Side-chain replacements in an antibody Fv directed at ribosomal protein L7ae

The surface that the binder covers on 50S ribosomal protein L7ae from Eubacteriales consists mainly of two helices, one midway along the sequence and one near the C-terminus, together with a short strand and neighbouring loops. The binder is an antibody Fv, and numbering runs sequentially along each chain. All structures and binding outcomes described here come from computation, not experiment.

Target sequence: MKVKLINDKFLSLLGLCQKAGKMISGSMQCESAVRSGKVHLLIISEEASEATIDEFTHLCTNRNIPLIITGDKDELGSAIGKHSRTLLAVSDPVFKKLLLKKYQEIQHGGDR

Starting design: VH: EVQLVESGGGLVQPGGSLRLSCAASGFTLSYTAMSWVRQAPGKGLEWVATIFYPGGLTYYLDSVKGRFTISRDSSKNTLYLQMNSLRAEDTAVYYCAPGLLGALLYWGQGTLVTVSS VL: DIQMTQSPSSLSASVGDRVTITCKASQNKDEDVAWYQQKPGKAPKTLIYLASLLYTGVPSRFSGSGSGTDFTLTISSLQPEDFATYFCLQSGPNSSTFGQGTKVEIK

A model of the two together, with the target as the first chain:
């Protein structure tokens, strides 16, 4: 049984981040953005392969870039008006904080 | 209710080994990184090790590298710390905690490790 | 590694006083700093995360501020139950460092 680690409020924030031009998606685009120092938070789908998770975890930790693993590919893609997405890179520190606050509230069980 | 329960502490001679466990209840160990933090009697907090999901990436305090091994078992909802070649300076209460960036958000009650002849 | 220099190491204050504790990071941490309270014989409790976010159930007299290298925990009106030791933490993906702690004693 999967524990839900994402909700409609978190998904709406992803959509706002995309609308503000502060979201990067796509494996090559996310990798390039991480390497160039543009990323404040990386979001990896729970459905990503272990190889993909390992690759981006190493990439981000080597650069002190925070990451979370949450959501399925279809939820993440739909939240930003696209088809399924394995990776979302947040390029803005304000959206980083908003997303992490909501993520923590879901983990704590205090926000449905 | 989320709970973290550390166990496996005790008295051990220098050079000995212990394996600490941190059992999670009230939630499944998340995809979030998990850490061990220790506190020597009367001293401050010291980070020891972190493990990332799914378990292949680990980081250690320099003074414990090569002696301690952090691991996780999702099927048992449990985090481990294997401590080998123990030294007197490893004497501490050991806490486990999940990390969210910039914070260790929940803490267990700790398990005491005493390394003494 | 990133060093966290916490000050003061201890202080004494009266109930109702405003108390300020600081941490300075040796490198830019943006807002990736947290604050903890620890009472004798107990596990630490989270007060503040991401520099300024109040953790669930923490009284509003606690607040955090700062970005970059300078971070502050403030208790706006010290209460008797606030006698404790306080720690800051930077936590990056590959290492974490606590400040050395500040013991707050009530006069």
């Amino acid at each position: 049984m999967k524990v839900k680690l994402i909700n409609d409020k978190f998904l709406s924030l992803l959509g706002l981040c995309q609308k503000a031009g502060k979201m990067i998606s796509g494996s090559m685009q996310c990798e390039s953005a991480v390497r160039s120092g543009k990323v404040h938070l990386l979001i990896i789908s729970e459905e990503a392969s272990e190889a993909t998770i390992d690759e981006f975890t190493h990439l981000c930790t080597n650069r002190n870039i925070p990451l979370i693993i949450t959501g399925d590919k279809d939820e993440l893609g739909s939240a930003i008006g696209k088809h399924s997405r394995t990776l979302l890179a947040v390029s803005d520190p304000v959206f980083k904080k908003l997303l992490l606050k909501k993520y923590q509230e879901i983990q704590h069980g205090g926000d449905r | 209710e989320v709970q973290l329960v550390e166990s496996g502490g005790g008295l051990v001679q220098p050079g000995g080994s212990l394996r600490l466990s941190c059992a999670a209840s009230g939630f499944t160990l998340s995809y979030t990184a998990m850490s061990w933090v220790r506190q020597a009697p009367g001293k401050g907090l010291e980070w020891v090790a972190t493990i990332f999901y799914p378990g292949g990436l680990t980081y250690y305090l320099d003074s414990v590298k090569g002696r301690f091994t952090i691991s996780r078992d999702s099927s048992k909802n449990t985090l481990y710390l294997q401590m080998n070649s123990l030294r007197a300076e490893d004497t501490a209460v050991y806490y486990c905690a999940p990390g969210l960036l910039g914070a260790l958000l929940y803490w267990g009650q700790g398990t005491l490790v005493t390394v003494s002849s | 590694d990133i060093q966290m220099t916490q000050s003061p190491s201890s202080l004494s204050a009266s109930v109702g006083d405003r108390v300020t504790i600081t941490c300075k990071a040796s490198q830019n941490k943006d807002e990736d700093v947290a604050w903890y309270q620890q009472k004798p014989g107990k596990a630490p409790k989270t007060l503040i995360y991401l520099a300024s976010l109040l953790y669930t159930g923490v009284p509003s007299r606690f607040s955090g501020s700062g970005s970059g290298t300078d971070f502050t925990l403030t208790i706006s009106s010290l209460q008797p139950e606030d006698f404790a030791t306080y720690f800051c933490l930077q936590s990056g993906p590959n290492s974490s460092t606590f400040g050395q702690g500040t013991k707050v004693e009530i006069k």

At the outset, the heavy-chain CDR-H2 loop lies along the target's middle helix, around I53, T57 and T61, while heavy-chain Y31 reaches the strand at target I69. CDR-H3 and the light-chain CDR-L2 region share the C-terminal helix, from target K97 to H108. Each candidate is made from the working design, initially this starting Fv, and compared with it.

1. The first candidate combines heavy-chain P54T, at a proline resting on target E50, with light-chain P93S, at a proline against target T61 and N64. Adding these replacements should make predicted binding essentially no different, and neither is kept. Heavy-chain T54 reaches target I53 and hydrogen-bonds to D54, and its neighbour Y53 gains a hydrogen bond to the backbone of target L67. Light-chain S93 stays against T61 and bonds to N64 through the backbone. Small losses at heavy-chain L57 and light-chain E31 may offset these gains.

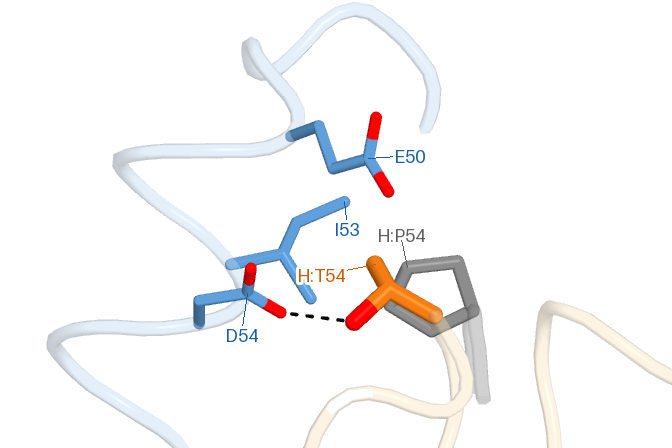
Heavy-chain P54T beside target E50, I53 and D54, with the old side chain in gray, the new in orange and target residues in blue. Throughout, dashed lines are the polar contacts of just the one model drawn; the description keeps to bonds found in a majority of the models.

2. Light-chain T56Q alters a residue lying against target H108, and light-chain N94H one with no steady contact. What the pair produces is practically unaltered predicted binding, so the working design stands. Both new side chains only graze the target, and light-chain Y49 loses its hydrogen bond to target Q104, apparently at little cost.

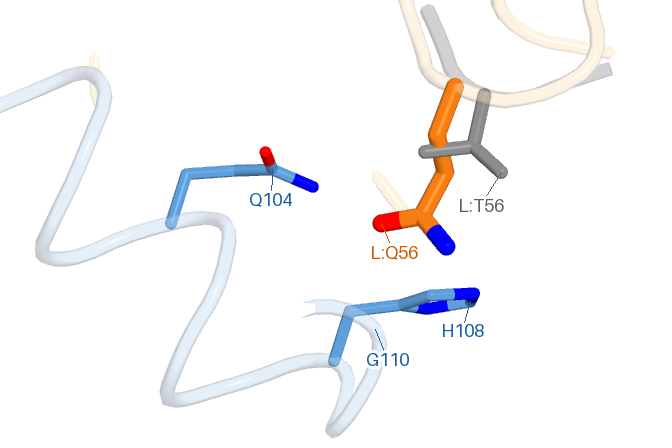
Light-chain T56Q with target Q104, H108 and G110.

3. Heavy-chain F52S replaces a ring covering target T57 and T61, and heavy-chain P54K the proline on target E50. With both in place, the binder is predicted to underperform the working design by a wide margin, and they are discarded. The pose shifts, S52 only brushes T57, and K54 reaches target I53 and the backbone of E46. Serine may be too short to cover the helix, or lysine too long for its site, but the effects cannot be separated.

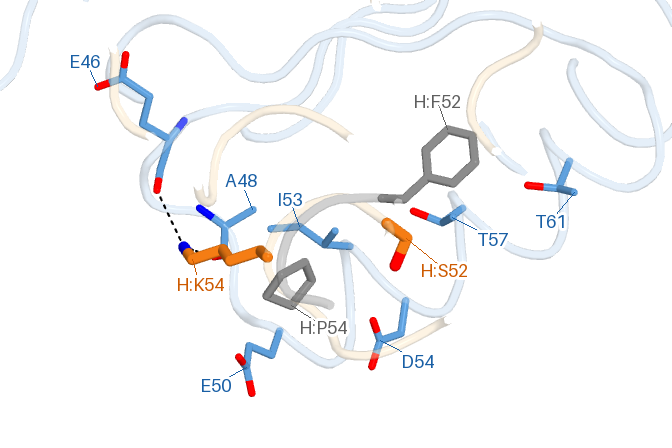
Heavy-chain P54K and F52S with target E46, E50, I53, T57 and T61.

4. Heavy-chain L100K changes a CDR-H3 leucine set against target Y103 and Q104. It accompanies light-chain Y49E, at a framework tyrosine that touches and hydrogen-bonds to Q104. This variant looks, in the model, like a far worse binder and is dropped. No reliable placement on the target emerges, so new contacts cannot be read. Putting two charges into a closely fitted, uncharged patch plausibly costs more than it returns.

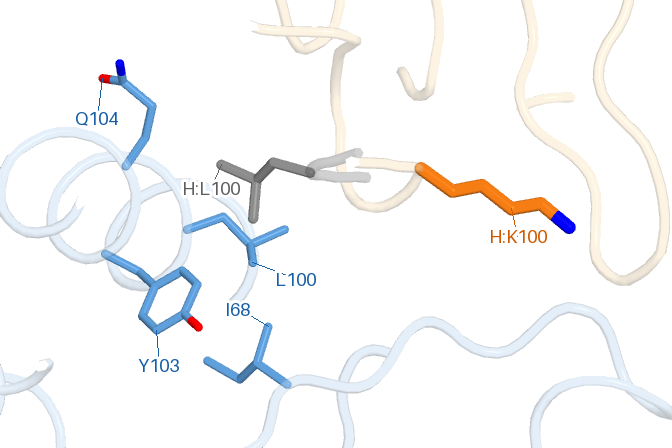
Heavy-chain L100K, laid onto the earlier design's pose, with target I68, L100, Y103 and Q104.

5. Heavy-chain P54T, at the proline on target E50, is now paired with heavy-chain T32N, at a CDR-H1 threonine hydrogen-bonded to target Q107. Adding them should make predicted binding tighter, and this candidate becomes the working design. N32 preserves the bond to Q107. T54 again touches target E50 and I53 and bonds to D54, while heavy-chain Y53 again bonds to the L67 backbone. A threonine hydroxyl suits an aspartate as proline cannot, yet the same contacts brought no net gain in candidate 1, so P54T cannot take the credit alone.

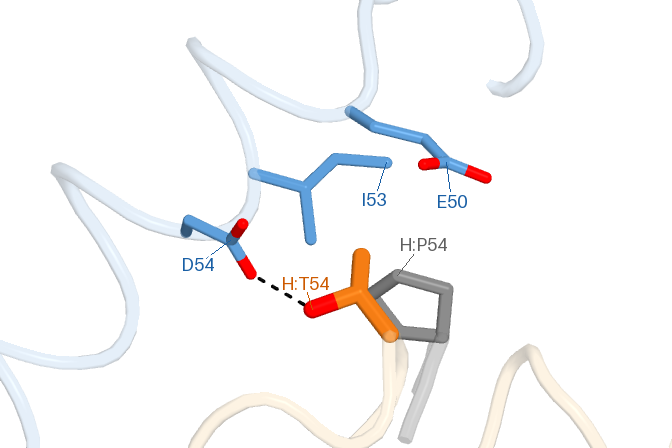
Heavy-chain P54T with target E50, I53 and D54.

6. Heavy-chain N32F removes the amide bonded to target Q107, and heavy-chain L100E the leucine now lying against target L100 and Y103. What they produce is much weaker predicted binding, and both are rejected. F32 meets target K4 instead, and E100 forms a salt bridge with K4 and a hydrogen bond to Y103. These polar gains probably fail to repay the lost Q107 bond and the burial of a carboxylate. Both charges tried at heavy-chain position 100 accompany large losses, although neither is tested alone.

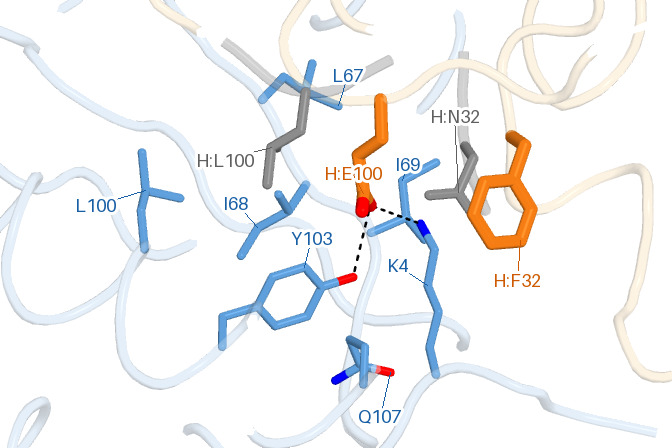
Heavy-chain L100E and N32F with target K4, I68, L100, Y103 and Q107.

7. Heavy-chain G26A, at a position without steady contact, comes with light-chain Y49T, at the tyrosine bonded to target Q104. With these in place, the modelled binder appears to match the working design, which is retained. A26 skims target V3. T49 still touches and hydrogen-bonds to Q104, although light-chain T56 loses its own bond to that residue. A small neutral hydroxyl side chain thus seems able to stand in for the ring.

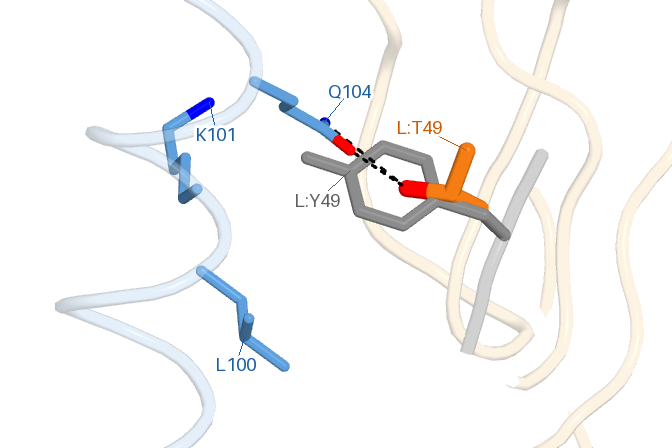
Light-chain Y49T with target L100, K101 and Q104.

8. Heavy-chain G99K changes a CDR-H3 glycine with no steady hold on the target, and light-chain E31D shortens the salt-bridge partner of target K97. The variant looks like a worse binder in the prediction and is set aside. D31 keeps the bridge and K99 finds no lasting partner, while a backbone hydrogen bond between light-chain L54 and target K101 disappears. The contacts offer little explanation, though the loop may need the flexibility of glycine.

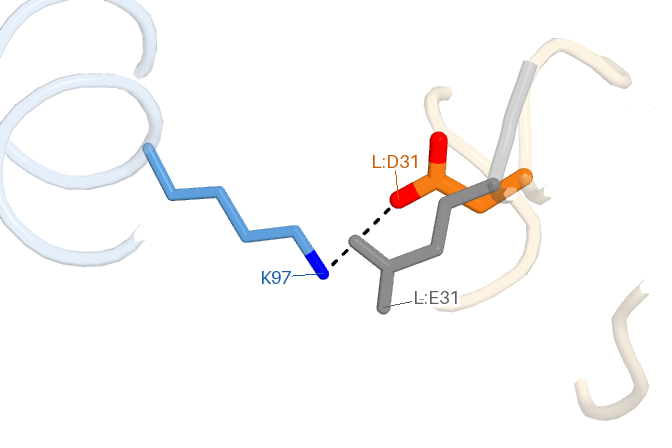
Light-chain E31D with target K97.

9. Heavy-chain Y59S replaces a tyrosine that now only brushes target T61 and N62, and heavy-chain L101F a leucine against target P66 and L100. Adding them should leave predicted binding about the same, and neither is carried forward. S59 makes no steady contact, and F101 settles against target T61 and I65. The ring seems merely to trade one nonpolar contact for another.

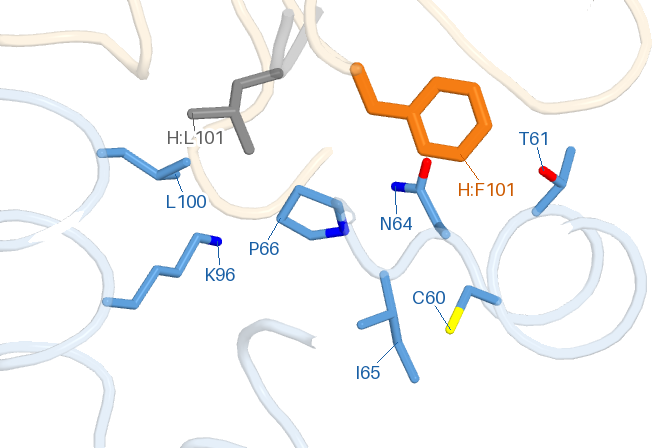
Heavy-chain L101F with target T61, I65, P66 and L100.

10. Heavy-chain Y53R replaces the tyrosine that lies against target T57, L67 and I69 and bonds to the L67 backbone. Heavy-chain L105F enlarges a residue only loosely touching target Q104 and Q107. What results is far weaker predicted binding, so the working design is unchanged. F105 rests on target Q104 and H108, but the pose moves, R53 scarcely reaches I69, and heavy-chain N32 loses its bond to Q107. A long cation probably suits the nonpolar strand poorly, though the added ring could also displace the binder.

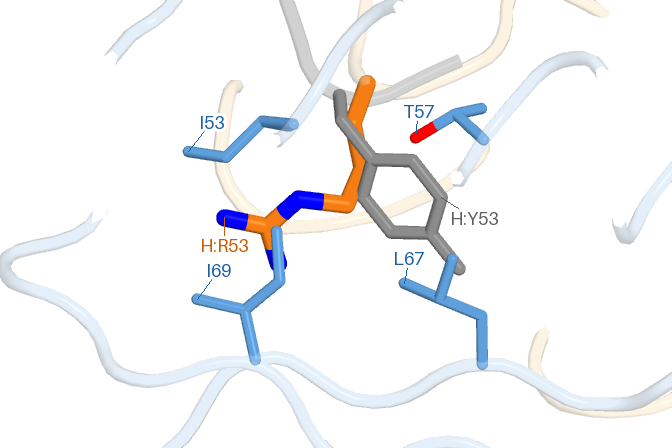
Heavy-chain Y53R with target I53, T57, L67 and I69.

11. Heavy-chain Y53Q alters the same strand-facing tyrosine, together with heavy-chain G56S, at a glycine skimming target D54 and H58. With these in place, the binder is predicted to outbind the working design, and it takes over that role. Q53 keeps the backbone hydrogen bond and the contacts with L67 and I69, while S56 remains peripheral. Heavy-chain T54 exchanges target E50 and I53 for T57. The slimmer glutamine may let the loop sit better, but a contribution from S56 cannot be excluded.

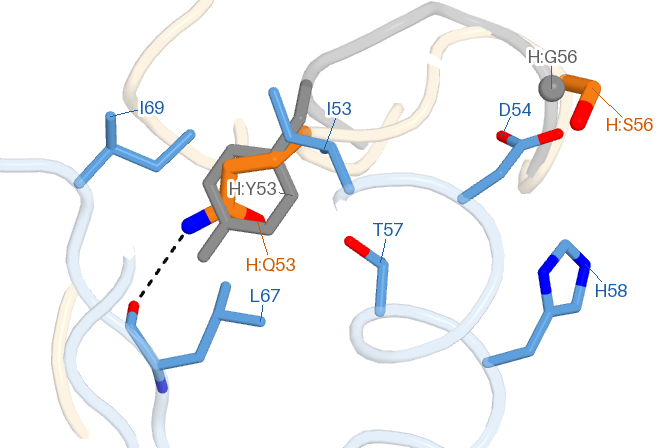
Heavy-chain Y53Q and G56S with target D54, T57, H58, L67 and I69.

12. Heavy-chain Q53P removes the amide bonded to the target L67 backbone, and heavy-chain L101S shrinks the leucine on target P66. The modelled variant looks like neither a better nor a worse binder and is not adopted. P53 lacks the hydrogen bond but still lies against I69, S101 stays on P66, and heavy-chain V2 gains contact with target Q107. Covering I69 may therefore matter more than the bond itself.

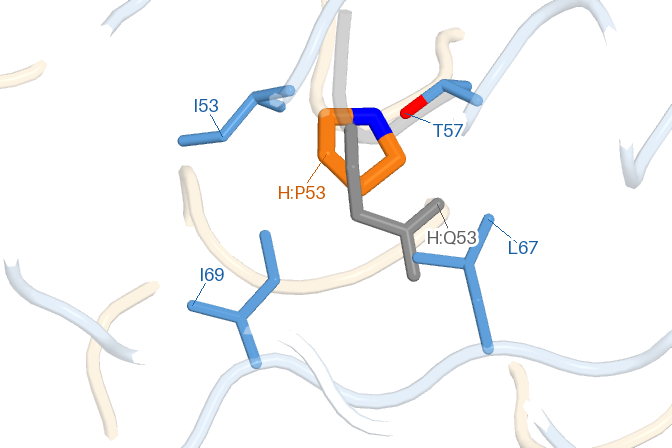
Heavy-chain Q53P with target I53, T57, L67 and I69.

13. Heavy-chain G26Y, at a glycine grazing the target's termini, is combined with heavy-chain Q53S, at the glutamine against target L67 and I69. Adding them should make predicted binding weaker, and they are discarded. Y26 remains marginal, while S53 hydrogen-bonds to target T57 and leaves the strand. This fits the inference that heavy-chain position 53 needs to reach I69, although the bulky Y26 may share responsibility.

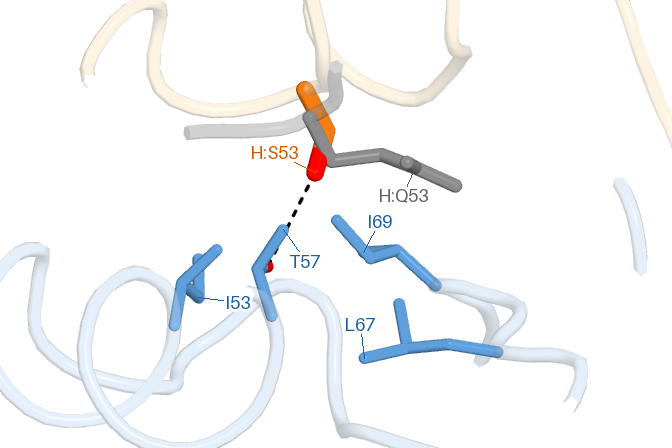
Heavy-chain Q53S with target I53, T57, L67 and I69.

14. Light-chain L53R replaces a leucine against target K97, and light-chain Y55R a tyrosine that touches target Q104 and H108 and hydrogen-bonds to the histidine. What they produce is much weaker predicted binding, and neither is kept. The model finds no dependable arrangement for the complex. Repulsion is a likely cause, since this helix already presents K96, K97 and K101, and the loss of the tyrosine ring may add to it.

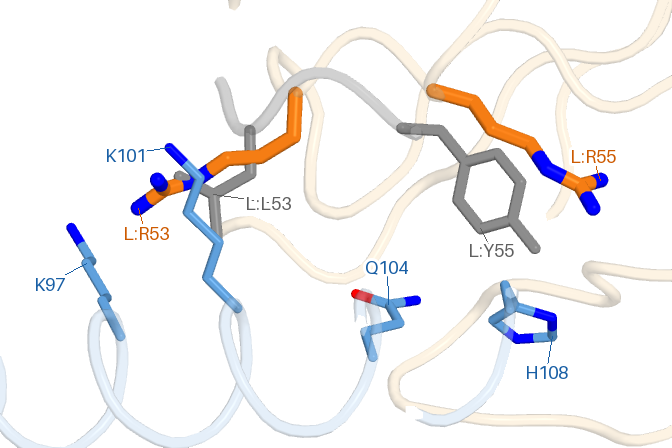
Light-chain L53R and Y55R with target K97, K101, Q104 and H108.

15. Heavy-chain F52K changes the ring now resting on target T61, and heavy-chain L101G removes the side chain against target P66. With both in place, the binder is predicted to outbind the working design and replaces it. K52 still lies against T61, presumably through its aliphatic stem, which the serine of candidate 3 lacks. G101 hardly touches P66, but heavy-chain Y59 gains contact with target T61, and heavy-chain L100 with target Q104. Less bulk may let these neighbours settle closer, though neither replacement is isolated.

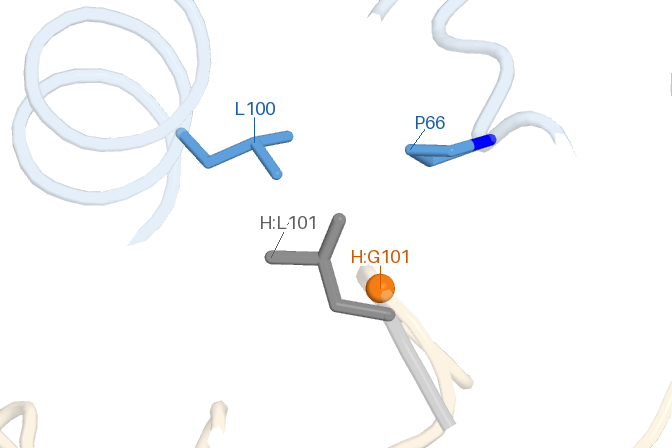
Heavy-chain L101G with target P66 and L100.

Candidate 15 is the best design overall, with a confidently modelled interface and far better predicted binding than the start. It carries heavy-chain T32N, F52K, Y53Q, P54T, G56S and L101G, and an unchanged light chain.

Final design: VH: EVQLVESGGGLVQPGGSLRLSCAASGFTLSYNAMSWVRQAPGKGLEWVATIKQTGSLTYYLDSVKGRFTISRDSSKNTLYLQMNSLRAEDTAVYYCAPGLGGALLYWGQGTLVTVSS VL: DIQMTQSPSSLSASVGDRVTITCKASQNKDEDVAWYQQKPGKAPKTLIYLASLLYTGVPSRFSGSGSGTDFTLTISSLQPEDFATYFCLQSGPNSSTFGQGTKVEIK

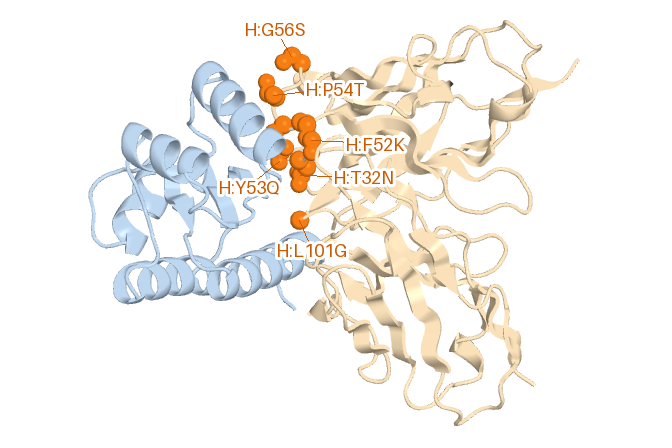
The whole final complex, with the target in pale blue, the binder in pale orange and side chains that differ from the start as orange spheres.

Because replacements come in pairs, preferences at single positions remain inferences. Along the target's middle helix and strand, the predictions favor an uncharged heavy-chain residue 53 that reaches I69, with glutamine also bonding to the L67 backbone. They favor threonine at heavy-chain position 54 beside target D54, and a side chain at position 52 long enough to meet target T61. Heavy-chain position 101 tolerates a range of sizes, down to glycine.

On the C-terminal helix, the predictions favor leucine at heavy-chain position 100 against target L100, Y103 and Q104, and a small hydrogen-bonding residue at position 32 for target Q107. The favored light chain offers a hydroxyl at position 49 for target Q104, an acid at 31 and leucine at 53 for K97, and tyrosine at 55 for H108. The predictions disfavor charge at heavy-chain position 100 or light-chain position 49, arginines facing the lysine-rich helix, a ring at heavy-chain position 32, and side chains that lose touch with target T61 at heavy-chain position 52 or with I69 at position 53.